User: The target is the UPF0235 protein DCMF_09315 from Peptococcaceae, possibly just one domain of it, and the binder is a 64-residue minibinder.

Target sequence: MIDLVDKGNRIAFKVKVQPRASKSEIAGIIGDAVKLRITSPPVDGAANEAVIRFFADLFRKPAKDIAIISGLLSRNKIVEISGLSLSEAKKAFQIE

Starting design: SDFKEQVKNYSKKQKKEWLKRVKARILKDLKKKKEFAEKVGNQKMFEDFKADNKEIYESAKRAA

Predicted starting complex, target first:
């Protein structure tokens, strides 16, 4: 079960990133994390940019509202999204 | 991570400085991961983060 941290105006959660995928997509929940496939190569900067862009597009938010607060060198990241409700996050990740 | 590719053209001195920076980033990152795991009450999550960060550092050492 994924842990969502609701800080009022920000939601934080664990993401496990799979680079070099054929398309960018949420691939479901793996243990305590959102599994995210991205098309970028496994280069830390490119991967981090792809993660930010993916969530910005998914939630229709500017890139500045998406932060990787931990895990910049790791496939196991903590992502924080400003202006996202708990309900919106649960719906997007199909957590019911 | 693609550490070997990142440093393939680095001198020995550049690799040493690079490795110091990687270590510092890993330690800072682990602190944030600890805080998150504690907030959600998931000890296994923190143990997994620790193991992951250890492997990242060992991979960086091998590349340098």
């Amino acid at each position: 079960m994924i842990d969502l941290v609701d800080k009022g105006n920000r939601i934080a959660f664990k993401v496990k990133v799979q680079p070099r995928a054929s398309k960018s997509e949420i691939a479901g929940i793996i243990g305590d994390a959102v599994k995210l496939r991205i098309t970028s190569p496994p280069v830390d900067g490119a991967a981090n940019e792809a993660v930010i862009r993916f969530f910005a597009d998914l939630f229709r938010k500017p890139a500045k509202d998406i932060a990787i607060i931990s895990g910049l060198l790791s496939r196991n990241k903590i992502v924080e999204i400003s202006g996202l409700s708990l309900s919106e996050a649960k719906k997007a990740f199909q957590i019911e | 991570s693609d550490f070997k590719e990142q440093v393939k053209n680095y001198s020995k001195k550049q690799k040493k400085e690079w490795l110091k920076r990687v270590k510092a980033r890993i330690l800072k990152d682990l602190k944030k991961k600890k805080e998150f795991a504690e907030k959600v009450g998931n000890q296994k999550m923190f143990e997994d983060f620790k193991a992951d960060n250890k492997e990242i550092y060992e991979s960086a050492k091998r590349a340098a």

How does the design sit?

Reply: It binds mainly through its second and third helices. On the second, Phe36 lies against the target's Val5, Ala12, Phe13 and Ile78, while Asp29 hydrogen-bonds to the target's Ser70 and Gly71. On the third, Met45 and Phe49 meet the target's Lys14, and Asp52 and Ile56 reach the target loop bearing Leu73 and Ser74. Every structure and outcome here comes from prediction, with no binding measured.

User: What does Arg25Gln + Lys39Glu do?

Reply: The mutant comes out ahead in the prediction and becomes the parent sequence. Gln25 rests on the target's Leu73, as arginine does. Glu39 stays against the target's Val5 and adds a salt bridge to its Lys7, while the binder's Asp29 trades a hydrogen bond to Ser70 for one to the target's Leu72 backbone. The charge reversal plausibly helps, but neither mutation is tested alone.

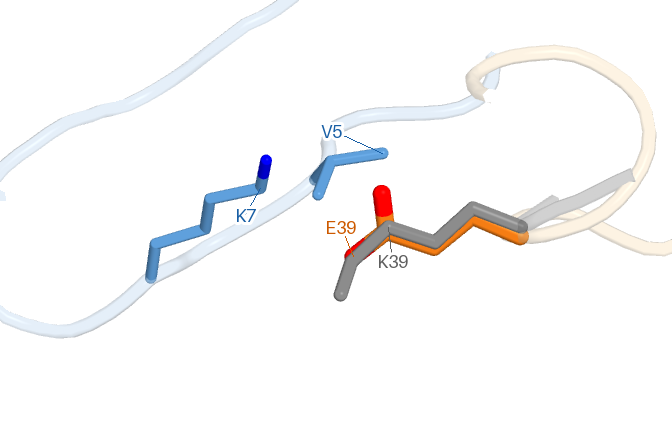
Lys39Glu beside the target's Val5 and Lys7, with the old side chain gray, the new one orange and target residues blue. Only one of the repeated predictions is pictured each time, with dashes for its possible hydrogen bonds; the text goes by what most predictions agree on, which may be fewer bonds.

User: And Asp2Gln?

Reply: It is predicted to impair binding, so the parent sequence stays. Asp2 only grazes the target's Pro42, whereas Gln2 hydrogen-bonds to the backbone of the target's Leu73. The contacts don't explain why that fares worse.

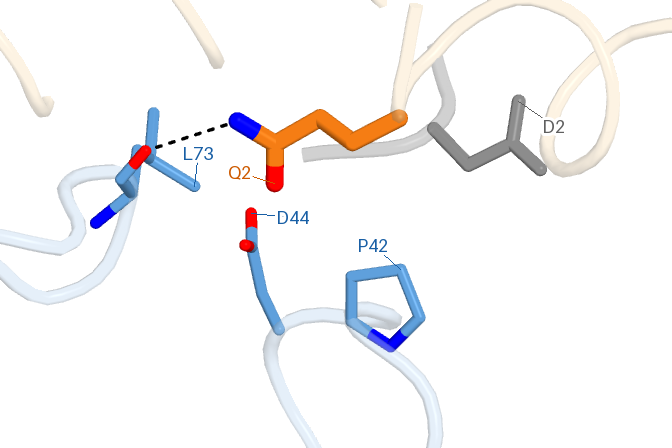
Asp2Gln with the target's Pro42, Asp44 and Leu73.

User: What about Asp29Gln + Lys32Ala?

Reply: This is a large predicted loss, and the pair is dropped. The mutant cannot be placed reliably on the target. In the parent sequence, Asp29 nestles against the target's Ser70 and Gly71 and hydrogen-bonds along the backbone as far as Leu72, while the binder's Lys32 makes only glancing contact. A longer, neutral glutamine may fit that site poorly, though the alanine could also contribute.

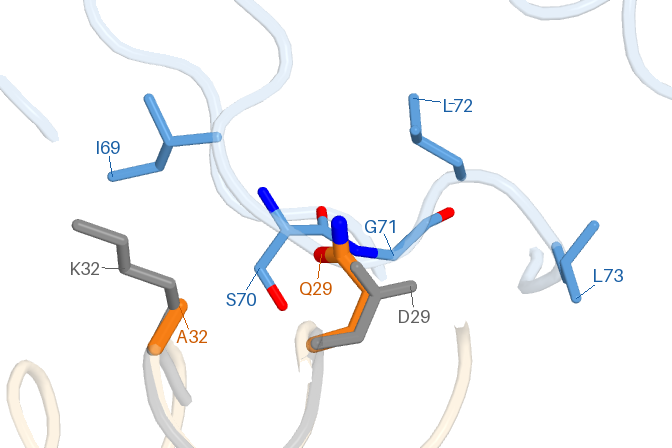
Asp29Gln + Lys32Ala laid onto the parent's pose, with target residues Ile69 through Leu73.

User: How does Asn53Gln fare?

Reply: It is predicted to bind more tightly and is carried forward. Asn53 has no consistent contact, and Gln53 merely brushes the target's Ser74. Elsewhere, the binder's Gln25 and Lys32 pick up the target's Leu72 and Ile69, while its Lys33 loses contact with Ser70 and Asn76 and lies near the target's Lys14. The benefit may be indirect, since the glutamine itself touches so little.

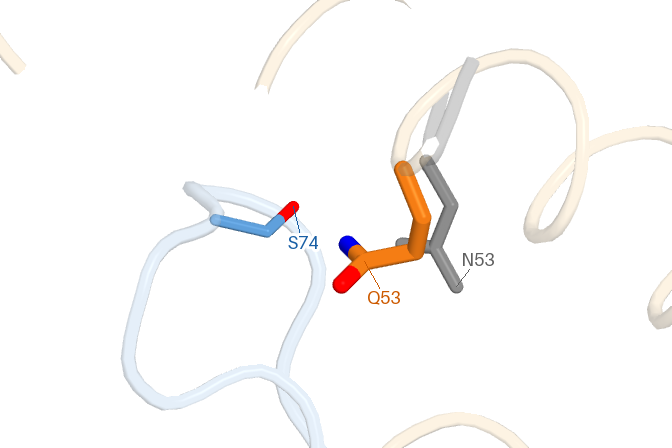
Asn53Gln near the target's Ser74.

User: And Asp52Glu, next door?

Reply: That is a predicted gain, and Glu52 joins the parent sequence. Aspartate hydrogen-bonds to the target's Ser74, and glutamate bonds to both Ser74 and Asn76. The extra methylene probably lets the carboxylate reach across to the asparagine. The binder's Ile26 also settles against the target's Leu73.

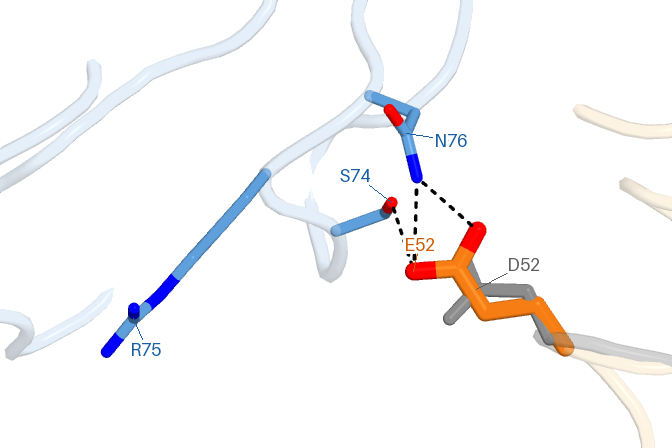
Asp52Glu with the target's Ser74, Arg75 and Asn76.

User: What happens with Glu52Ser?

Reply: It is predicted to destabilize the complex severely, so Glu52 stays. No dependable binding arrangement emerges. Serine can form hydrogen bonds, but it is short and uncharged, and probably cannot replace the carboxylate at the target's Ser74 and Asn76.

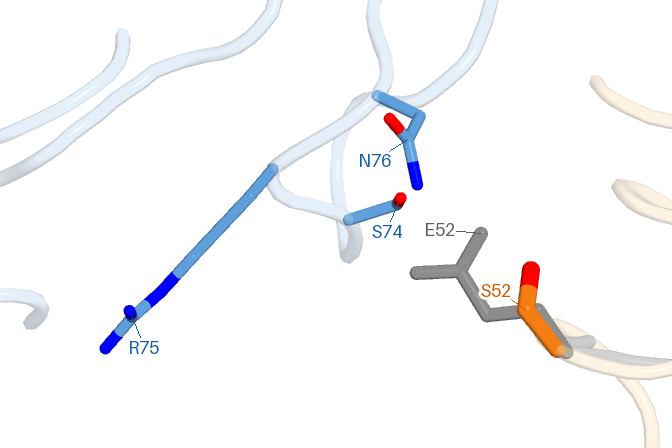
Glu52Ser laid onto the parent's pose, with the target's Ser74, Arg75 and Asn76.

User: What about Phe49Met + Glu52Lys?

Reply: The mutant comes out far behind in the prediction and is set aside. Phe49's contact with the target's Gly71 and Glu52's hydrogen bonds disappear, and neither replacement touches the target consistently. Instead, the binder's Gln43 and Lys44 meet the target's Asp6 and Asp3, which suggests a shifted pose. Losing the carboxylate is a likely cause, but the two effects can't be separated.

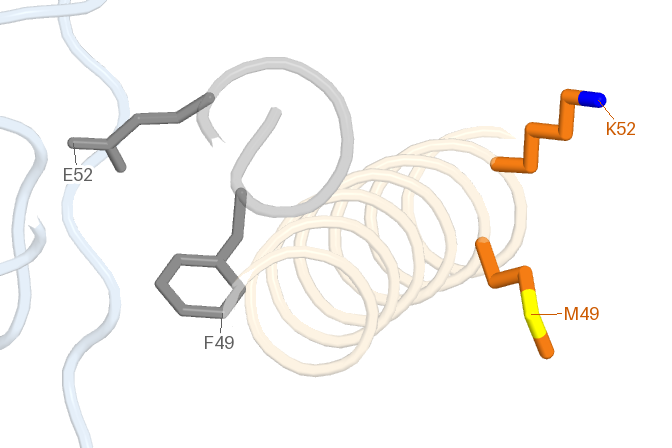
Phe49Met + Glu52Lys with the old binder laid onto the new pose, where no target residue is close enough to be drawn.

User: And Phe3Leu + Ile26Val?

Reply: This mutant is predicted to bind more weakly and is not kept. The binder's residue 3 is marginal either way, skimming the target's Asp44 before and Leu73 after. Ile26 sits against that leucine, whereas the smaller valine hardly reaches it. Thinner hydrophobic contact may be the cost, despite a new salt bridge from the binder's Asp2 to the target's Arg75, though neither mutation is isolated.

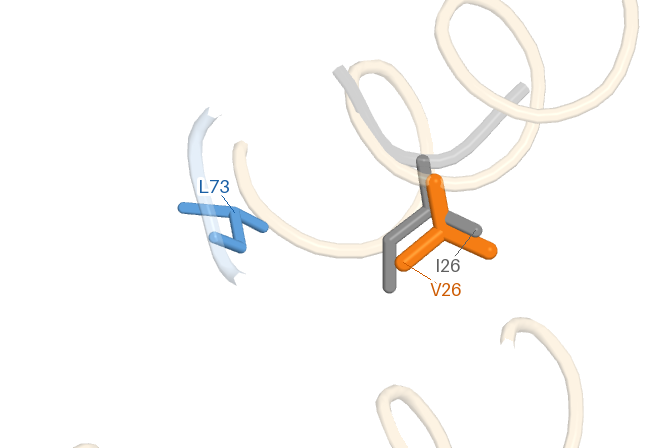
Ile26Val beside the target's Leu73.

User: What does Met45Leu do?

Reply: It is predicted to impair binding greatly, so methionine remains. Both side chains lie against the target's Lys14. Around them, the binder's Phe49 moves from the target's Gly71 to Lys14, and its Ile26 leaves Leu73. Branched leucine may seat the helix differently from flexible methionine, but the contacts don't account for so large an effect.

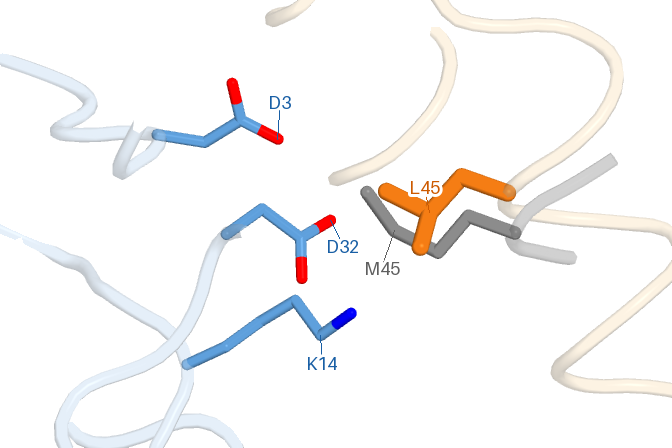
Met45Leu with the target's Asp3, Lys14 and Asp32.

User: How about Asp29Gly?

Reply: The result is a steep predicted loss, and the parent sequence is unchanged. The mutant's position on the target becomes uncertain. Glycine removes the side chain that fits against the backbone of the target's Gly71 and Leu72, and its flexibility may also weaken the binder's helix.

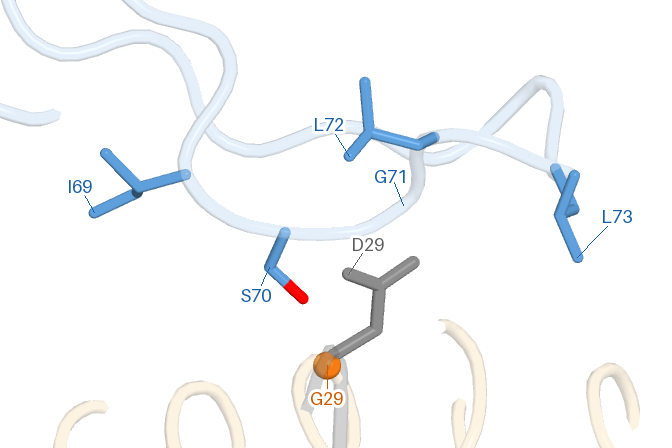
Asp29Gly laid onto the parent's pose, with target residues Ile69 through Leu73.

User: And Phe36His?

Reply: It falls far behind in the prediction and is discarded. No convincing complex is found. In the parent sequence, Phe36 fills a largely nonpolar patch formed by the target's Val5, Ala12, Phe13 and Ile78, with Asp3 and Lys14 alongside. Histidine is also a flat ring, but a smaller and more polar one, and burying its nitrogens there is probably costly.

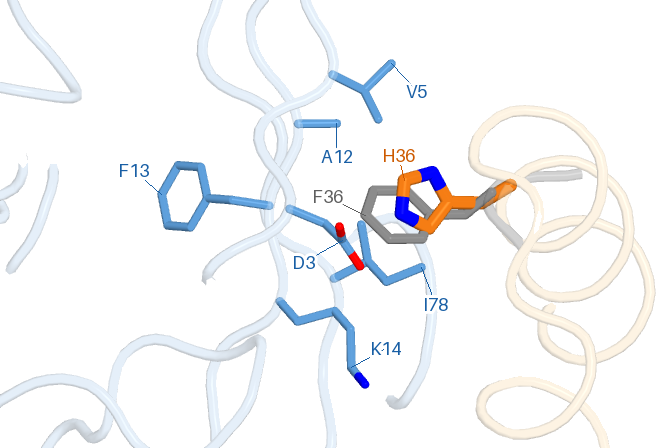
Phe36His laid onto the parent's pose, with the target's Asp3, Val5, Ala12, Phe13, Lys14 and Ile78.

User: What about Glu52Leu + Ile56Val?

Reply: The pair is predicted to destabilize the complex badly, and neither mutation is kept. The mutant has no trustworthy placement. Leucine cannot make Glu52's hydrogen bonds to the target's Ser74 and Asn76, and valine offers less surface than Ile56 to the target's Leu73 and Ser74. Either change could contribute.

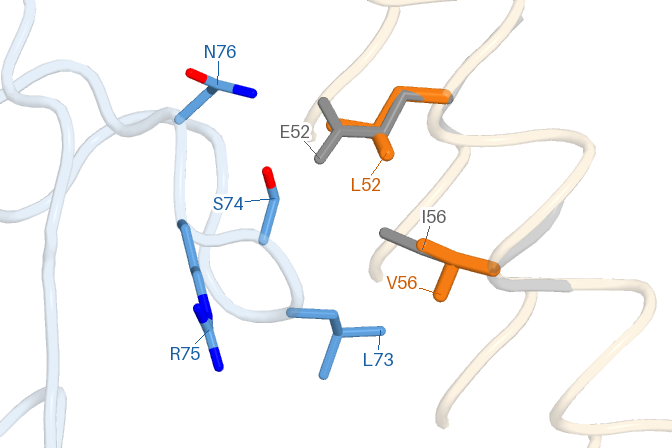
Glu52Leu + Ile56Val laid onto the parent's pose, with target residues Leu73 through Asn76.

User: How does Asp29Ile fare?

Reply: It is predicted to bind far more weakly, so Asp29 stays. Again the binding mode is unresolved. Isoleucine supplies bulk but has no polar group for the target's backbone at Gly71 and Leu72. Taken with the glycine and glutamine mutants, this suggests that the site needs a short, charged hydrogen-bonding side chain.

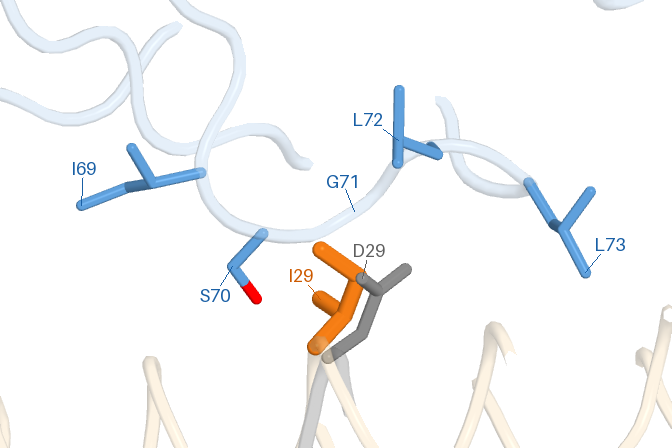
Asp29Ile laid onto the parent's pose, with target residues Ile69 through Leu73.

User: And Glu52Met?

Reply: This brings a large predicted loss and is left behind. The prediction fails to settle on a credible complex. Methionine has roughly glutamate's reach but is a poor hydrogen-bond partner for the target's Ser74 and Asn76. Length alone seems insufficient, which points to the carboxylate that aspartate and glutamate share.

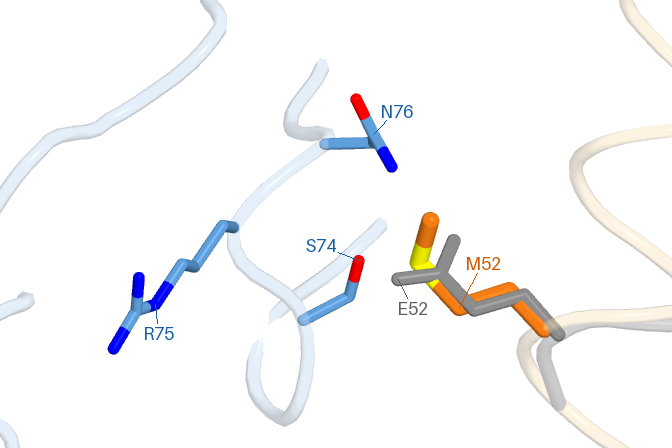
Glu52Met laid onto the parent's pose, with the target's Ser74, Arg75 and Asn76.

User: What does Lys33Phe do?

Reply: It is predicted to improve binding, and this mutant becomes the parent sequence. Lys33 touches the target's Ile78 but puts its positive charge near the target's Lys14. Phe33 lies against Lys14, Ser70 and Ile78, probably replacing repulsion with contact between its ring and the lysine's hydrocarbon stem. The binder's Met45 also regains the target's Asp32, while its Phe36 gives up Asp3 and Lys14.

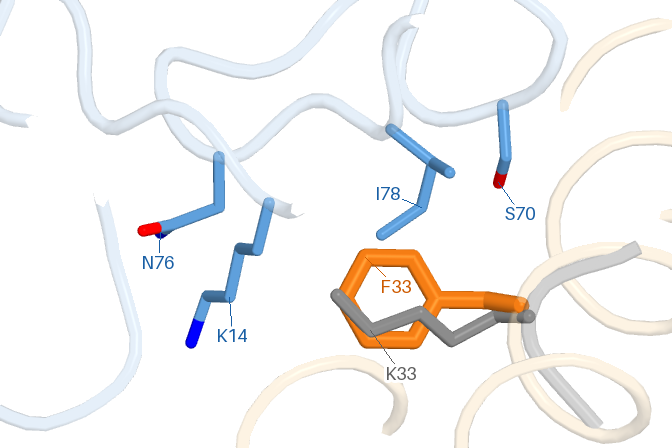
Lys33Phe with the target's Lys14, Ser70, Asn76 and Ile78.

User: What about Phe33Val?

Reply: It comes out far behind in the prediction, so Phe33 is retained. Valine keeps the contact with the target's Ile78 but loses Lys14 and Ser70, and the binder's Met45 slips off the target's Asp32. A small hydrophobic side chain apparently cannot span what the ring covers.

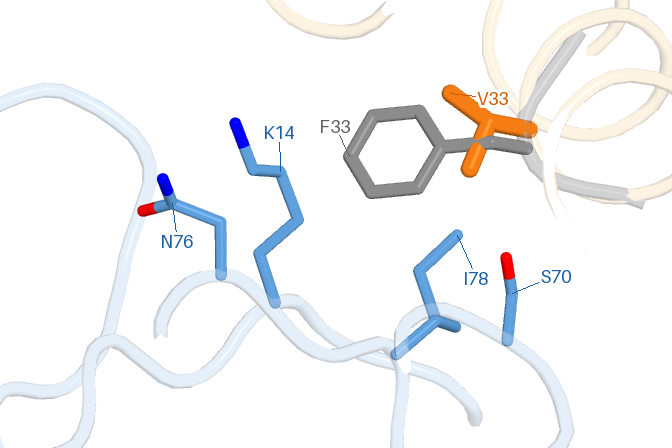
Phe33Val with the target's Lys14, Ser70, Asn76 and Ile78.

User: And Phe33Gly?

Reply: Glycine is also a predicted loss, though a smaller one than valine, and it is not adopted. It scarcely meets the target's Ser70 and Ile78, while the binder's Phe36 takes over contact with the target's Lys14. That may partly compensate for the missing ring, but the contacts don't fully explain why glycine fares better than valine.

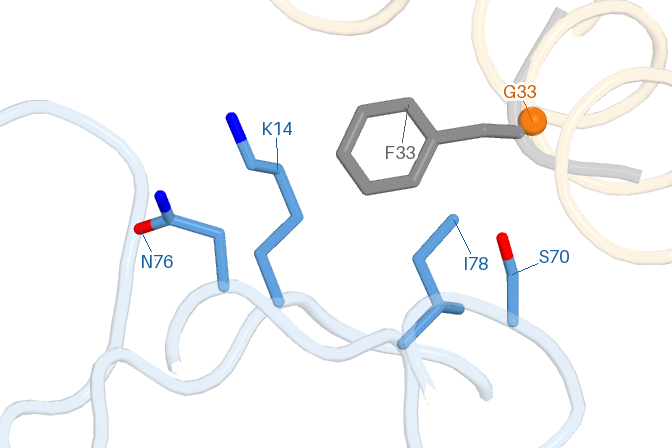
Phe33Gly with the target's Lys14, Ser70, Asn76 and Ile78.

User: What happens with Lys32Leu + Phe49Tyr?

Reply: The mutant is predicted to bind more weakly, and the parent sequence stands. The binder's residue 32 only skims the target's Ile69 and Ser70, whether lysine or leucine. Tyr49 keeps phenylalanine's contact with the target's Gly71 and adds Asn76, but the binder's Ile56 loses Leu73. The added hydroxyl may nudge the third helix, though the leucine could equally be responsible.

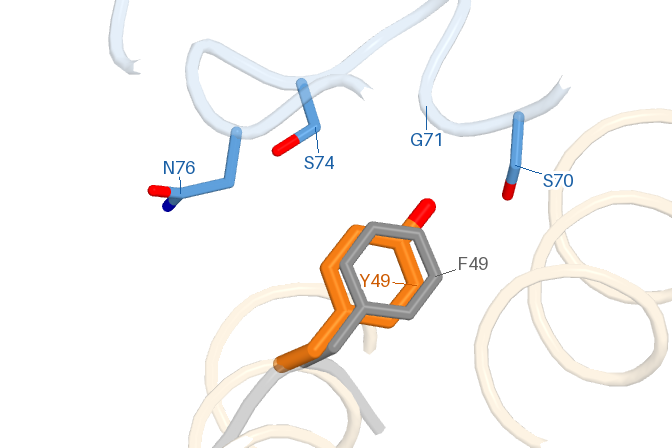
Phe49Tyr with the target's Ser70, Gly71, Ser74 and Asn76.

User: Which design is best overall?

Reply: The one carrying Arg25Gln + Lys33Phe + Lys39Glu + Asp52Glu + Asn53Gln. It comes out far ahead of the start in the prediction, and its interface is modelled with confidence.

Final design: SDFKEQVKNYSKKQKKEWLKRVKAQILKDLKKFKEFAEEVGNQKMFEDFKAEQKEIYESAKRAA

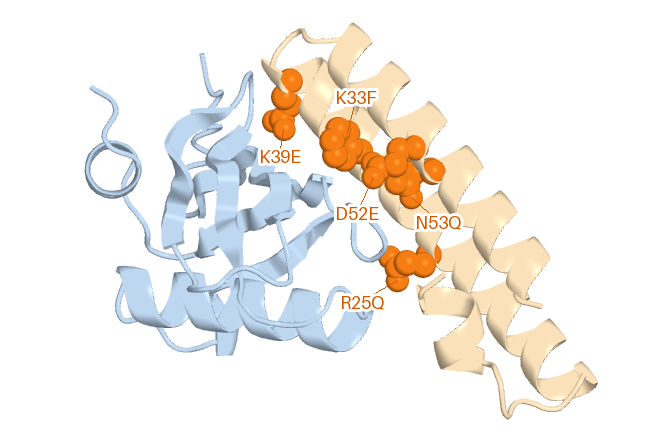
The whole final complex, with the target pale blue, the binder pale orange and the side chains that differ from the start as orange spheres.

User: So what does this target want from a binder?

Reply: The predictions favor a hydrophobic core flanked by well-placed carboxylates. The binder's Phe36 covers the target's Val5, Ala12, Phe13 and Ile78, and its Phe33 spans the target's Lys14, Ser70 and Ile78. Binder position 29 favors aspartate against the target's backbone from Ser70 to Leu72. Position 52 favors an acid, preferably glutamate, which reaches both Ser74 and Asn76 on the target.

Around these, the predictions prefer the binder's Met45 against the target's Lys14 and Asp32. The binder's Gln25 and Ile56 flank the target's Leu73, its Phe49 rests on Gly71, and its Glu39 touches Val5, although the salt bridge to Lys7 is not evident in the final model. These four positions change only in paired mutations, so their individual needs are less certain. Gln53 is favored despite little direct contact.

The predictions argue against replacing Asp29, removing the acid at 52, putting histidine at 36 or leucine at 45, and using a small or positively charged side chain at 33, beside the target's Lys14.